User: How does a nanobody grip a site that mixes oily side chains with charged groups and exposed backbone? The target is a bacterial glutaredoxin domain-containing protein.

Target: MKITLFATTTCPYCKMVKDYLAAKNLPFTEKLIDQDELAKSEMMRLSDGYLGVPFTLVEKDNGETKKIVGFDQKLFDETISTNEHQ

Starting nanobody: QVQLQESGGGLVQPGGSLRLSCAASGFLSESDQYSWVRQAPGEGREWVSSIILRGGETFYAKSVKGRFTIARDNVKNTLYLLMDSLKSDDTAVYYCAKNEVRHGIIETSWGQGTQVTVSS

A model of the two together, with the target as the first chain:
């Protein structure tokens, strides 16, 4: 499972996502869209133009992807747990 | 359930201008974001521009910044893309999109697209 978090440097909800992932011992790549134009372009393509952060891409081992906007612990828990069904 | 209908595409010479329109079936919601996304033949979708209706803040891809303008008209319930200084690599089908977030999931409603062809 591969996790990419698109964030900005001044994003409180992005910290909530990072704290959740750390508590679950889930490694992730952080991309800062306010500092990296390529990261911004990548996020905008993935989101169909939606601008909001945190934006979390979860790529499961079977190739399935999930795109999560904001922090919703239930949605994150469901997304992480379904990876075990592979 | 939102219906989006694009119009205003056509054939234009390089350096020319076009105005695309996107008519929405309902009132434009202040909590939603609207976007223009284009797709050239044989390529993936490319984000062009977005507007956040609350506050009217606008955003542009680097490839179109300074040439394109996204705007809205609340009276007509219509979103526009004003395109100036058109180039051949602007040739694409242009889609209007409504971006909604429901329970942490992006839900995008798409129009049918309008063809823009820039050719000498």
């Amino acid at each position: 499972m591969k996790i990419t978090l698109f964030a900005t440097t001044t994003c409180p909800y992005c910290k909530m996502v990072k704290d959740y992932l750390a508590a679950k011992n889930l490694p992730f790549t952080e991309k800062l869209i306010d500092q990296d134009e390529l990261a911004k372009s990548e996020m905008m393509r993935l989101s169909d133009g939606y601008l909001g952060v945190p934006f979390t891409l979860v790529e499961k081992d079977n190739g399935e992807t999930k795109k999560i906007v904001g922090f919703d612990q239930k949605l994150f828990d469901e997304t992480i747990s379904t990876n075990e069904h592979q | 359930q939102v219906q989006l209908q694009e119009s205003g595409g056509g054939l234009v010479q390089p350096g020319g201008s076009l105005r695309l329109s996107c008519a929405a079936s309902g009132f434009l919601s202040e909590s939603d974001q609207y976007s223009w996304v284009r797709q050239a033949p044989g390529e993936g979708r490319e984000w062009v521009s977005s507007i956040i209706l609350r506050g009217g803040e606008t955003f542009y891809a680097k490839s179109v910044k300074g040439r394109f303008t996204i705007a809205r008209d609340n009276v007509k319930n219509t979103l526009y893309l004003l395109m100036d200084s058109l180039k051949s690599d602007d040739t694409a089908v242009y889609y209007c999109a409504k971006n909604e977030v429901r329970h942490g999931i992006i839900e995008t409603s798409w129009g049918q697209g309008t063809q823009v062809t820039v050719s000498s």

Advisor: It must cover nonpolar surface while replacing the hydrogen bonds that polar groups make with water. All structures and binding effects here are computed, and none has been tested experimentally. Numbering runs sequentially along each chain, without an antibody scheme.

Initially, the nanobody's framework and all three binding loops, the CDRs, meet the target loop from Asp48 to Leu51. CDR3 also reaches target Ser47, Phe55, Val69 and Leu75.

User: What does the nanobody mutation Gly55→Ser do in CDR2?

Advisor: The modelled interface is essentially unchanged, so the starting design remains the running best. Neither residue makes a lasting contact with the target.

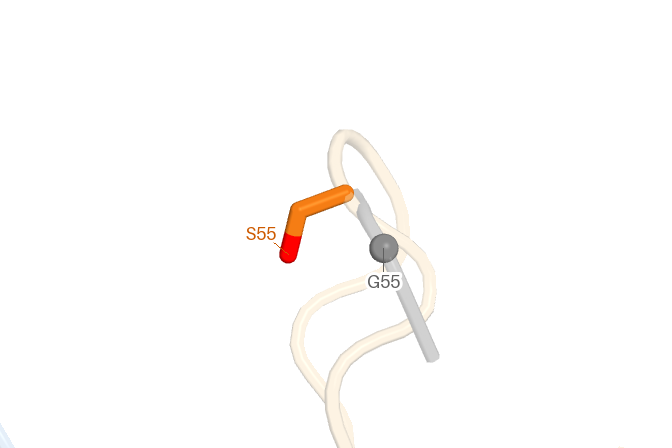
Gly55→Ser is shown with old in gray and new in orange; target residues, blue in close-ups, are too distant to appear here. Throughout, dashed lines are the polar contacts of just the one model drawn; the text follows the consensus of the predictions, so the two can differ.

User: What about Ser35→Tyr in CDR1 with Val101→Phe in CDR3?

Advisor: This is expected to be a much weaker binder and is dropped. Ser35 originally hydrogen-bonds to the backbone of target Gly49, while Val101 rests against target Tyr50 and Val69. The variant cannot be placed reliably, so crowding by the new rings is only a possibility.

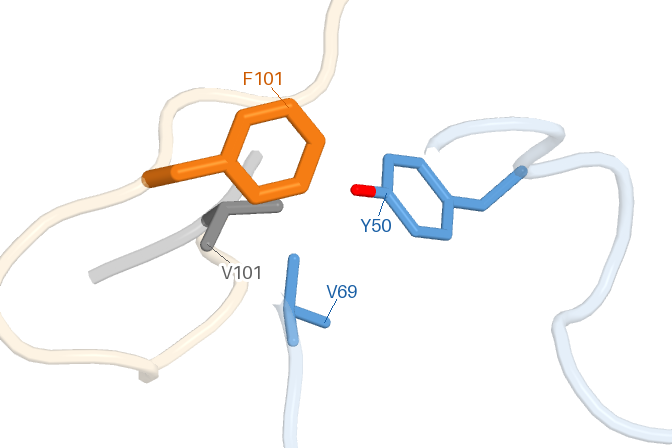
Val101→Phe is shown with target Tyr50 and Val69.

User: And Phe59→Ile in CDR2, with Val101→Met and Ile106→Ser in CDR3?

Advisor: The modelled interface deteriorates sharply, and none is kept. Phe59 normally covers target Leu51, Val101 meets target Tyr50 and Val69, and Ile106 nestles among target Ser47, Tyr50, Phe55 and Val69. Serine may supply too little nonpolar surface, but no dependable arrangement emerges and the mutations' effects cannot be separated.

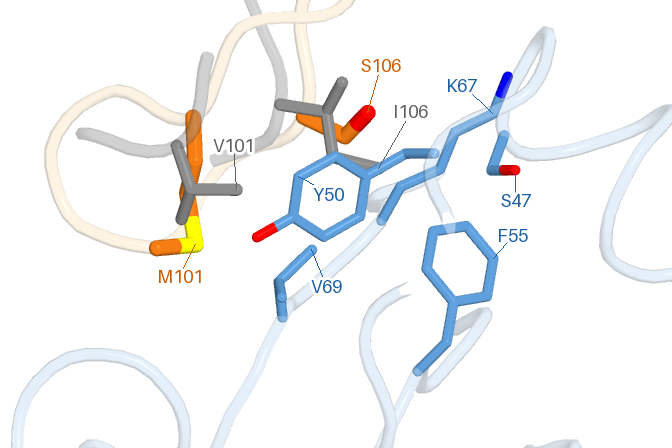
Ile106→Ser and Val101→Met appear with target Ser47, Tyr50, Phe55, Lys67 and Val69.

User: How do Asn99→Leu and His103→Arg fare in CDR3?

Advisor: The modelled interface improves, making this the running best. Asn99 touches target Tyr50 and hydrogen-bonds to the backbone of target Asp48; leucine gives up that bond and lies along Asp48, Gly49 and Tyr50. Binder Ser35 switches its bond from target Gly49 to the Asp48 backbone, perhaps compensating. Binder residue 103 only grazes target Leu75 either way.

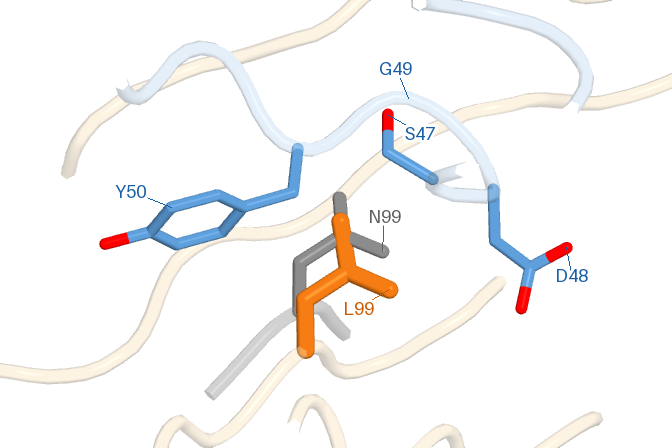
Asn99→Leu is shown beside target Ser47 through Tyr50.

User: What follows from Ile52→Phe in CDR2 with Arg103→Asp in CDR3?

Advisor: A weaker binder is expected, so both are discarded. Ile52 leans on target Leu51, whereas phenylalanine finds no stable contact. Asp103, like arginine, just brushes target Leu75. Either the lost packing or the reversed charge could be responsible.

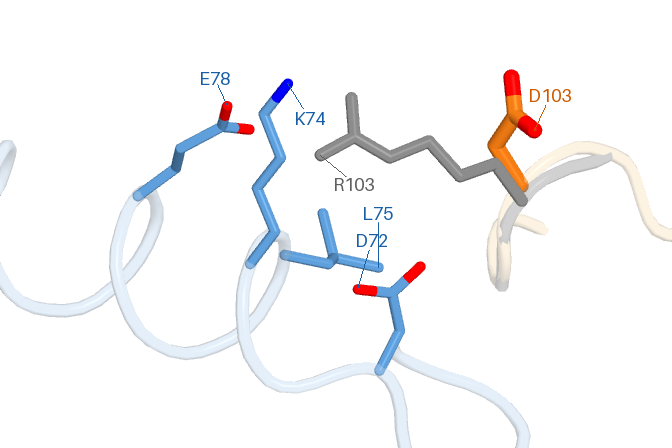
Arg103→Asp appears with target Asp72, Lys74, Leu75 and Glu78.

User: What about Gly104→Pro and Ile105→Leu in CDR3?

Advisor: The modelled interface deteriorates greatly, and the running best stands. Gly104 ordinarily shares a backbone hydrogen bond with target Val69, and Ile105 contacts target Leu75. Proline lacks an amide hydrogen and restricts the backbone, which might disrupt that pairing, although the variant's placement is too uncertain to tell.

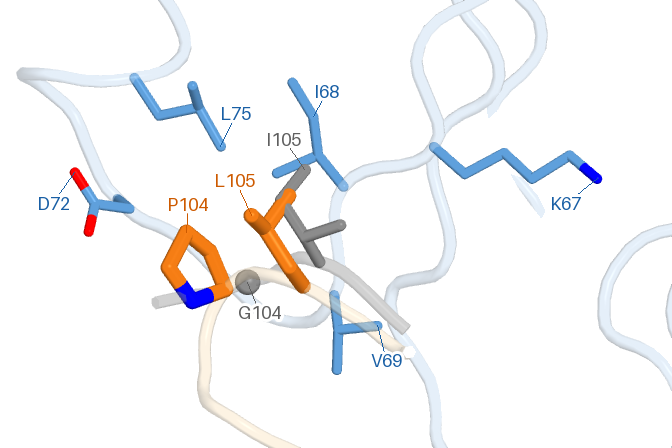
Gly104→Pro and Ile105→Leu are shown with target Lys67, Ile68, Val69, Asp72 and Leu75.

User: How does a trial of Ser29→Asp, Asp32→Ala and Gln33→Thr in CDR1 turn out?

Advisor: It is expected to give a stronger binder, and all three join the running best. Binder positions 29 and 32 have no persistent target contact before or after. Gln33 rests on target Tyr50, while the shorter threonine only skims Gly49 and Tyr50. These contacts do not explain the gain.

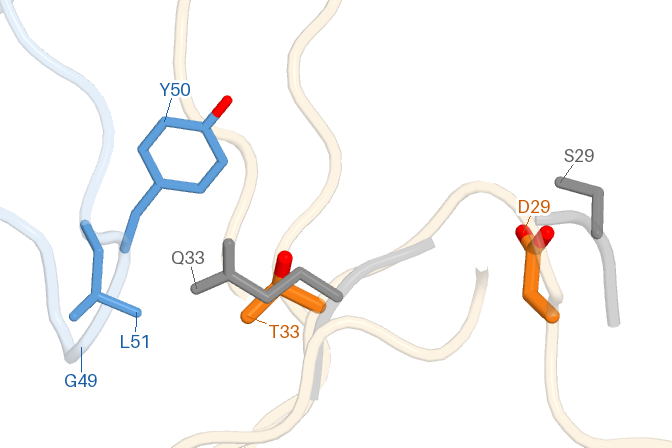
Gln33→Thr and Ser29→Asp appear with target Gly49, Tyr50 and Leu51.

User: What does Val101→Phe do alone?

Advisor: Predicted binding is much weaker, so valine stays. Phenylalanine still meets target Tyr50 and Val69, but binder Thr108 loses its hydrogen bond and packing with target Asp48. The larger ring may shift CDR3, at a cost farther along the loop.

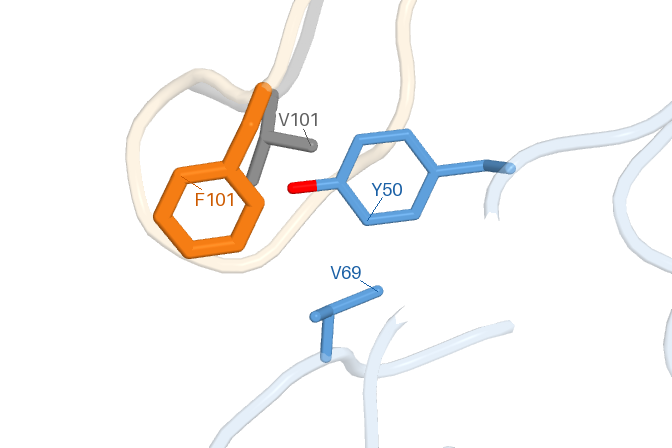
Val101→Phe is drawn beside target Tyr50 and Val69.

User: And Ser35→Met, Ser50→Trp and Ile106→Phe, one in each CDR?

Advisor: Together they make the modelled interface deteriorate severely and are set aside. The serines normally hydrogen-bond to the target backbone, Ser35 at Asp48 and Ser50 at Gly49, while Ile106 fills the patch around target Tyr50 and Phe55. No trustworthy complex emerges, plausibly because the mutations remove both hydroxyls and add bulk.

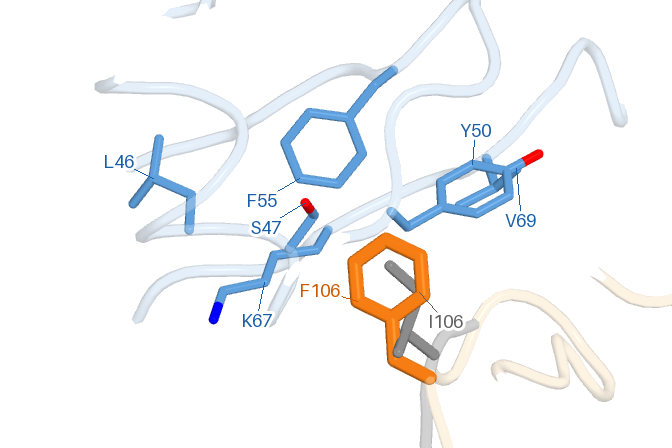
Ile106→Phe appears with target Ser47, Tyr50, Phe55, Lys67 and Val69.

User: What happens with Val101→Ile, Gly104→Leu and Ile105→Val in CDR3?

Advisor: A far weaker binder is expected, and none carries forward. Ile101 retains target Tyr50 and Val69. Leu104 keeps the backbone bond to target Val69 and adds packing there and on Asp72. Val105 touches target Lys66 as well as Leu75, and binder Ile106 gains a backbone bond to target Lys67. The contacts leave the loss unexplained: touching more need not mean fitting better.

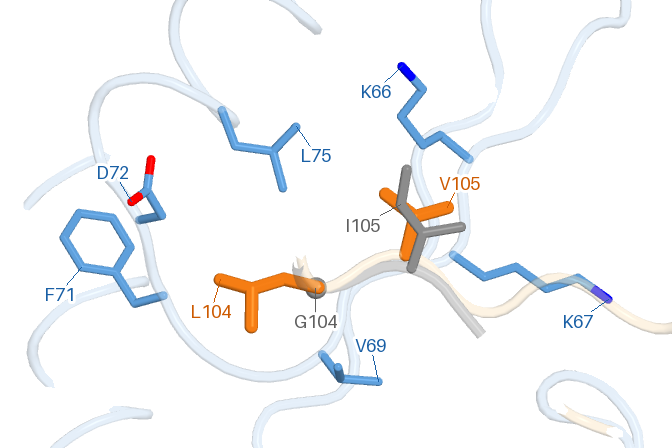
Gly104→Leu and Ile105→Val are shown with target Lys66, Lys67, Val69, Asp72 and Leu75.

User: What does Gly55→Ser do in the present running best?

Advisor: Predicted binding stays about level, and glycine is retained. This CDR2 position still makes no steady contact with either residue in place.

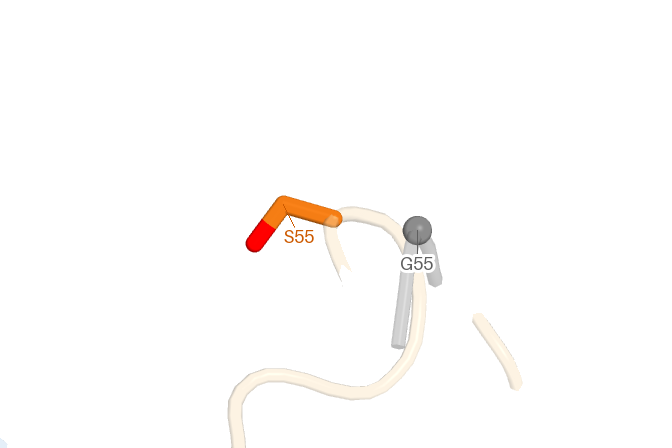
Gly55→Ser is shown with no target residue near enough to draw.

User: How about Ser50→Tyr in CDR2 with Gly104→Thr and Ile105→Leu in CDR3?

Advisor: The modelled interface deteriorates markedly, so these are dropped. The original residues bond to the target backbone at Gly49 and Val69 and cover target Leu75, respectively. Tyrosine may be too long to replace serine's bond, and threonine may strain the loop, but without a reliable placement neither can be singled out.

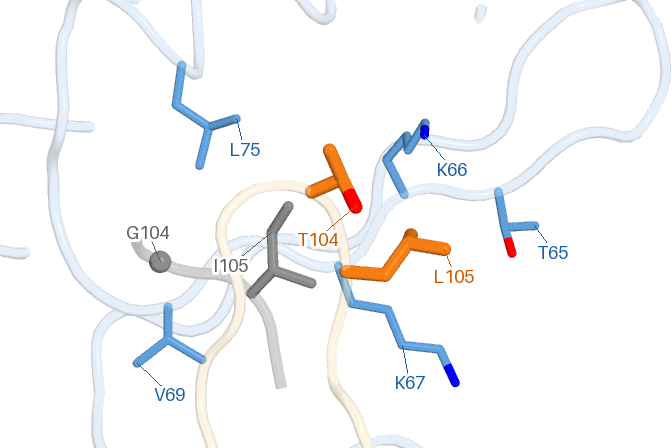
Gly104→Thr and Ile105→Leu, overlaid on the earlier design's pose, appear with target Lys66, Lys67, Val69 and Leu75.

User: And Thr33→Leu in CDR1?

Advisor: That is expected to be a weaker binder, so threonine remains. Both residues only graze target Gly49 and Tyr50. Binder Trp47 gains contact with target Asp48, but binder Thr108 loses its bond and packing there, and binder Leu99 loses target Gly49. The cost therefore seems indirect.

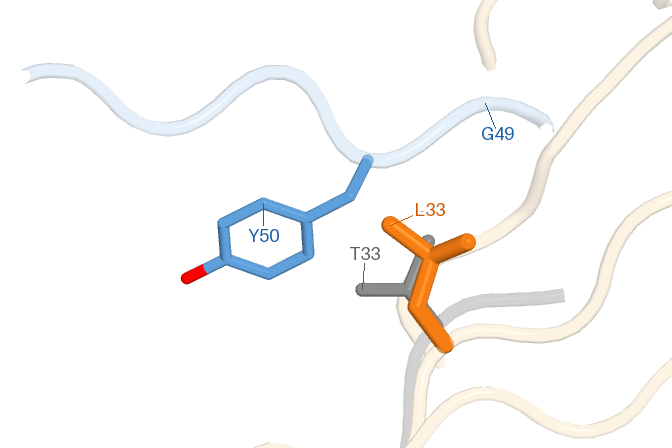
Thr33→Leu is shown with target Gly49 and Tyr50.

User: What does Ser35→Arg do in CDR1?

Advisor: The modelled interface deteriorates steeply, and serine stays. Its hydroxyl bonds to the backbone of target Asp48, whereas the arginine variant has no convincing bound arrangement. A positive charge near aspartate sounds attractive, but this spot probably lacks room for so long a side chain.

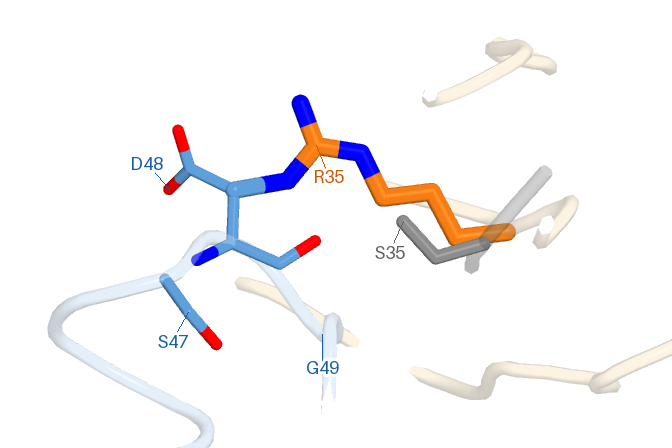
Ser35→Arg appears with target Ser47, Asp48 and Gly49.

User: What about the reversal Leu99→Asn in CDR3?

Advisor: Expected binding weakens, so leucine is kept. Asparagine regains its bond to the target Asp48 backbone and still touches Tyr50, but gives up packing against Asp48 and Gly49. Binder Ser35 loses its own bond to that backbone, although binder Ile52 gains contact with target Leu51. This isolates leucine's benefit and suggests that the site prefers packing from position 99 and hydrogen bonding from Ser35.

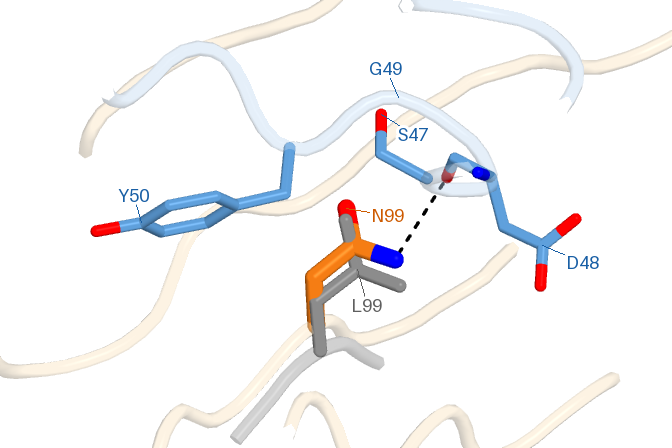
Leu99→Asn is shown beside target Ser47 through Tyr50.

User: And Ile106→Leu in CDR3?

Advisor: The modelled interface improves, and this becomes the running best. Leucine keeps target Ser47, Tyr50 and Phe55, trades Val69 for Lys67, and forms a backbone-to-backbone hydrogen bond with Lys67. Moving the side chain's branch away from the backbone may help CDR3 settle along the target strand.

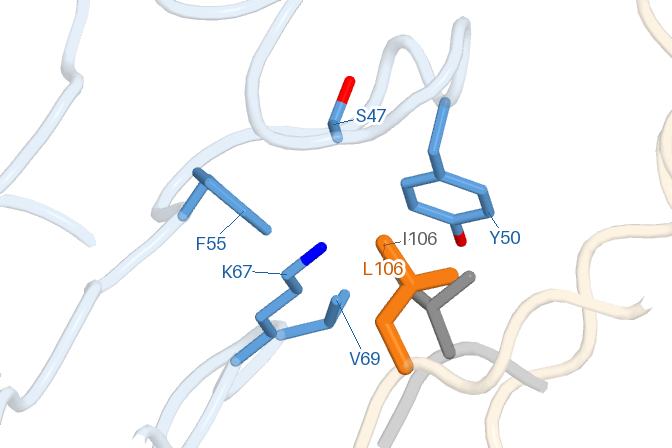
Ile106→Leu appears with target Ser47, Tyr50, Phe55, Lys67 and Val69.

User: Which design is best overall?

Advisor: The one carrying Ser29→Asp, Asp32→Ala, Gln33→Thr, Asn99→Leu, His103→Arg and Ile106→Leu. It is expected to be a much stronger binder than the start, and its interface is modelled with confidence.

Final nanobody: QVQLQESGGGLVQPGGSLRLSCAASGFLDESATYSWVRQAPGEGREWVSSIILRGGETFYAKSVKGRFTIARDNVKNTLYLLMDSLKSDDTAVYYCAKLEVRRGILETSWGQGTQVTVSS

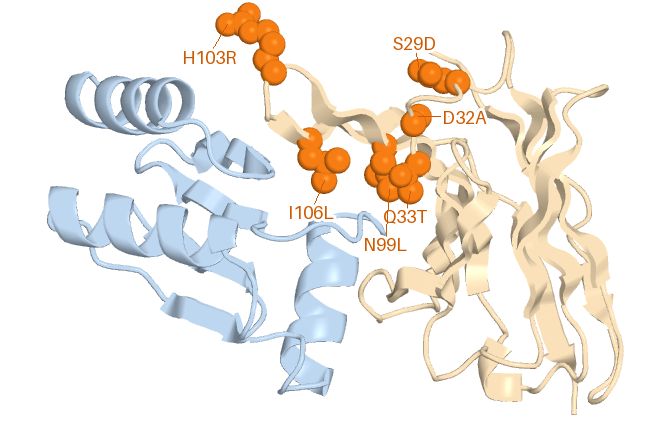
The whole complex shows the target in pale blue and the binder in pale orange, with side chains that differ from the start as orange spheres.

User: So what does this target want from a binder?

Advisor: The predictions favor leucine at binder positions 99 and 106, each supported by a single-mutation trial: one covers the target's Asp48 to Tyr50 loop, and the other lies by target Phe55 and Lys67. They also favor compact Val101 against target Tyr50 and Val69, and a small hydroxyl at binder position 35. Keeping Ser50 and Gly104 for bonds to the target backbone, and Ile105 against target Leu75, looks prudent, though that evidence comes from combined mutations.

Around this core, binder Trp47 contacts target Met44 and Gly49, binder Phe59 covers target Leu51, binder Thr108 and Trp110 hold target Asp48, and binder Lys62 forms a salt bridge with target Glu37. The predictions argue against bulky replacements for the two serines, phenylalanine at 101, and mutations that pull binder Thr108 away from target Asp48.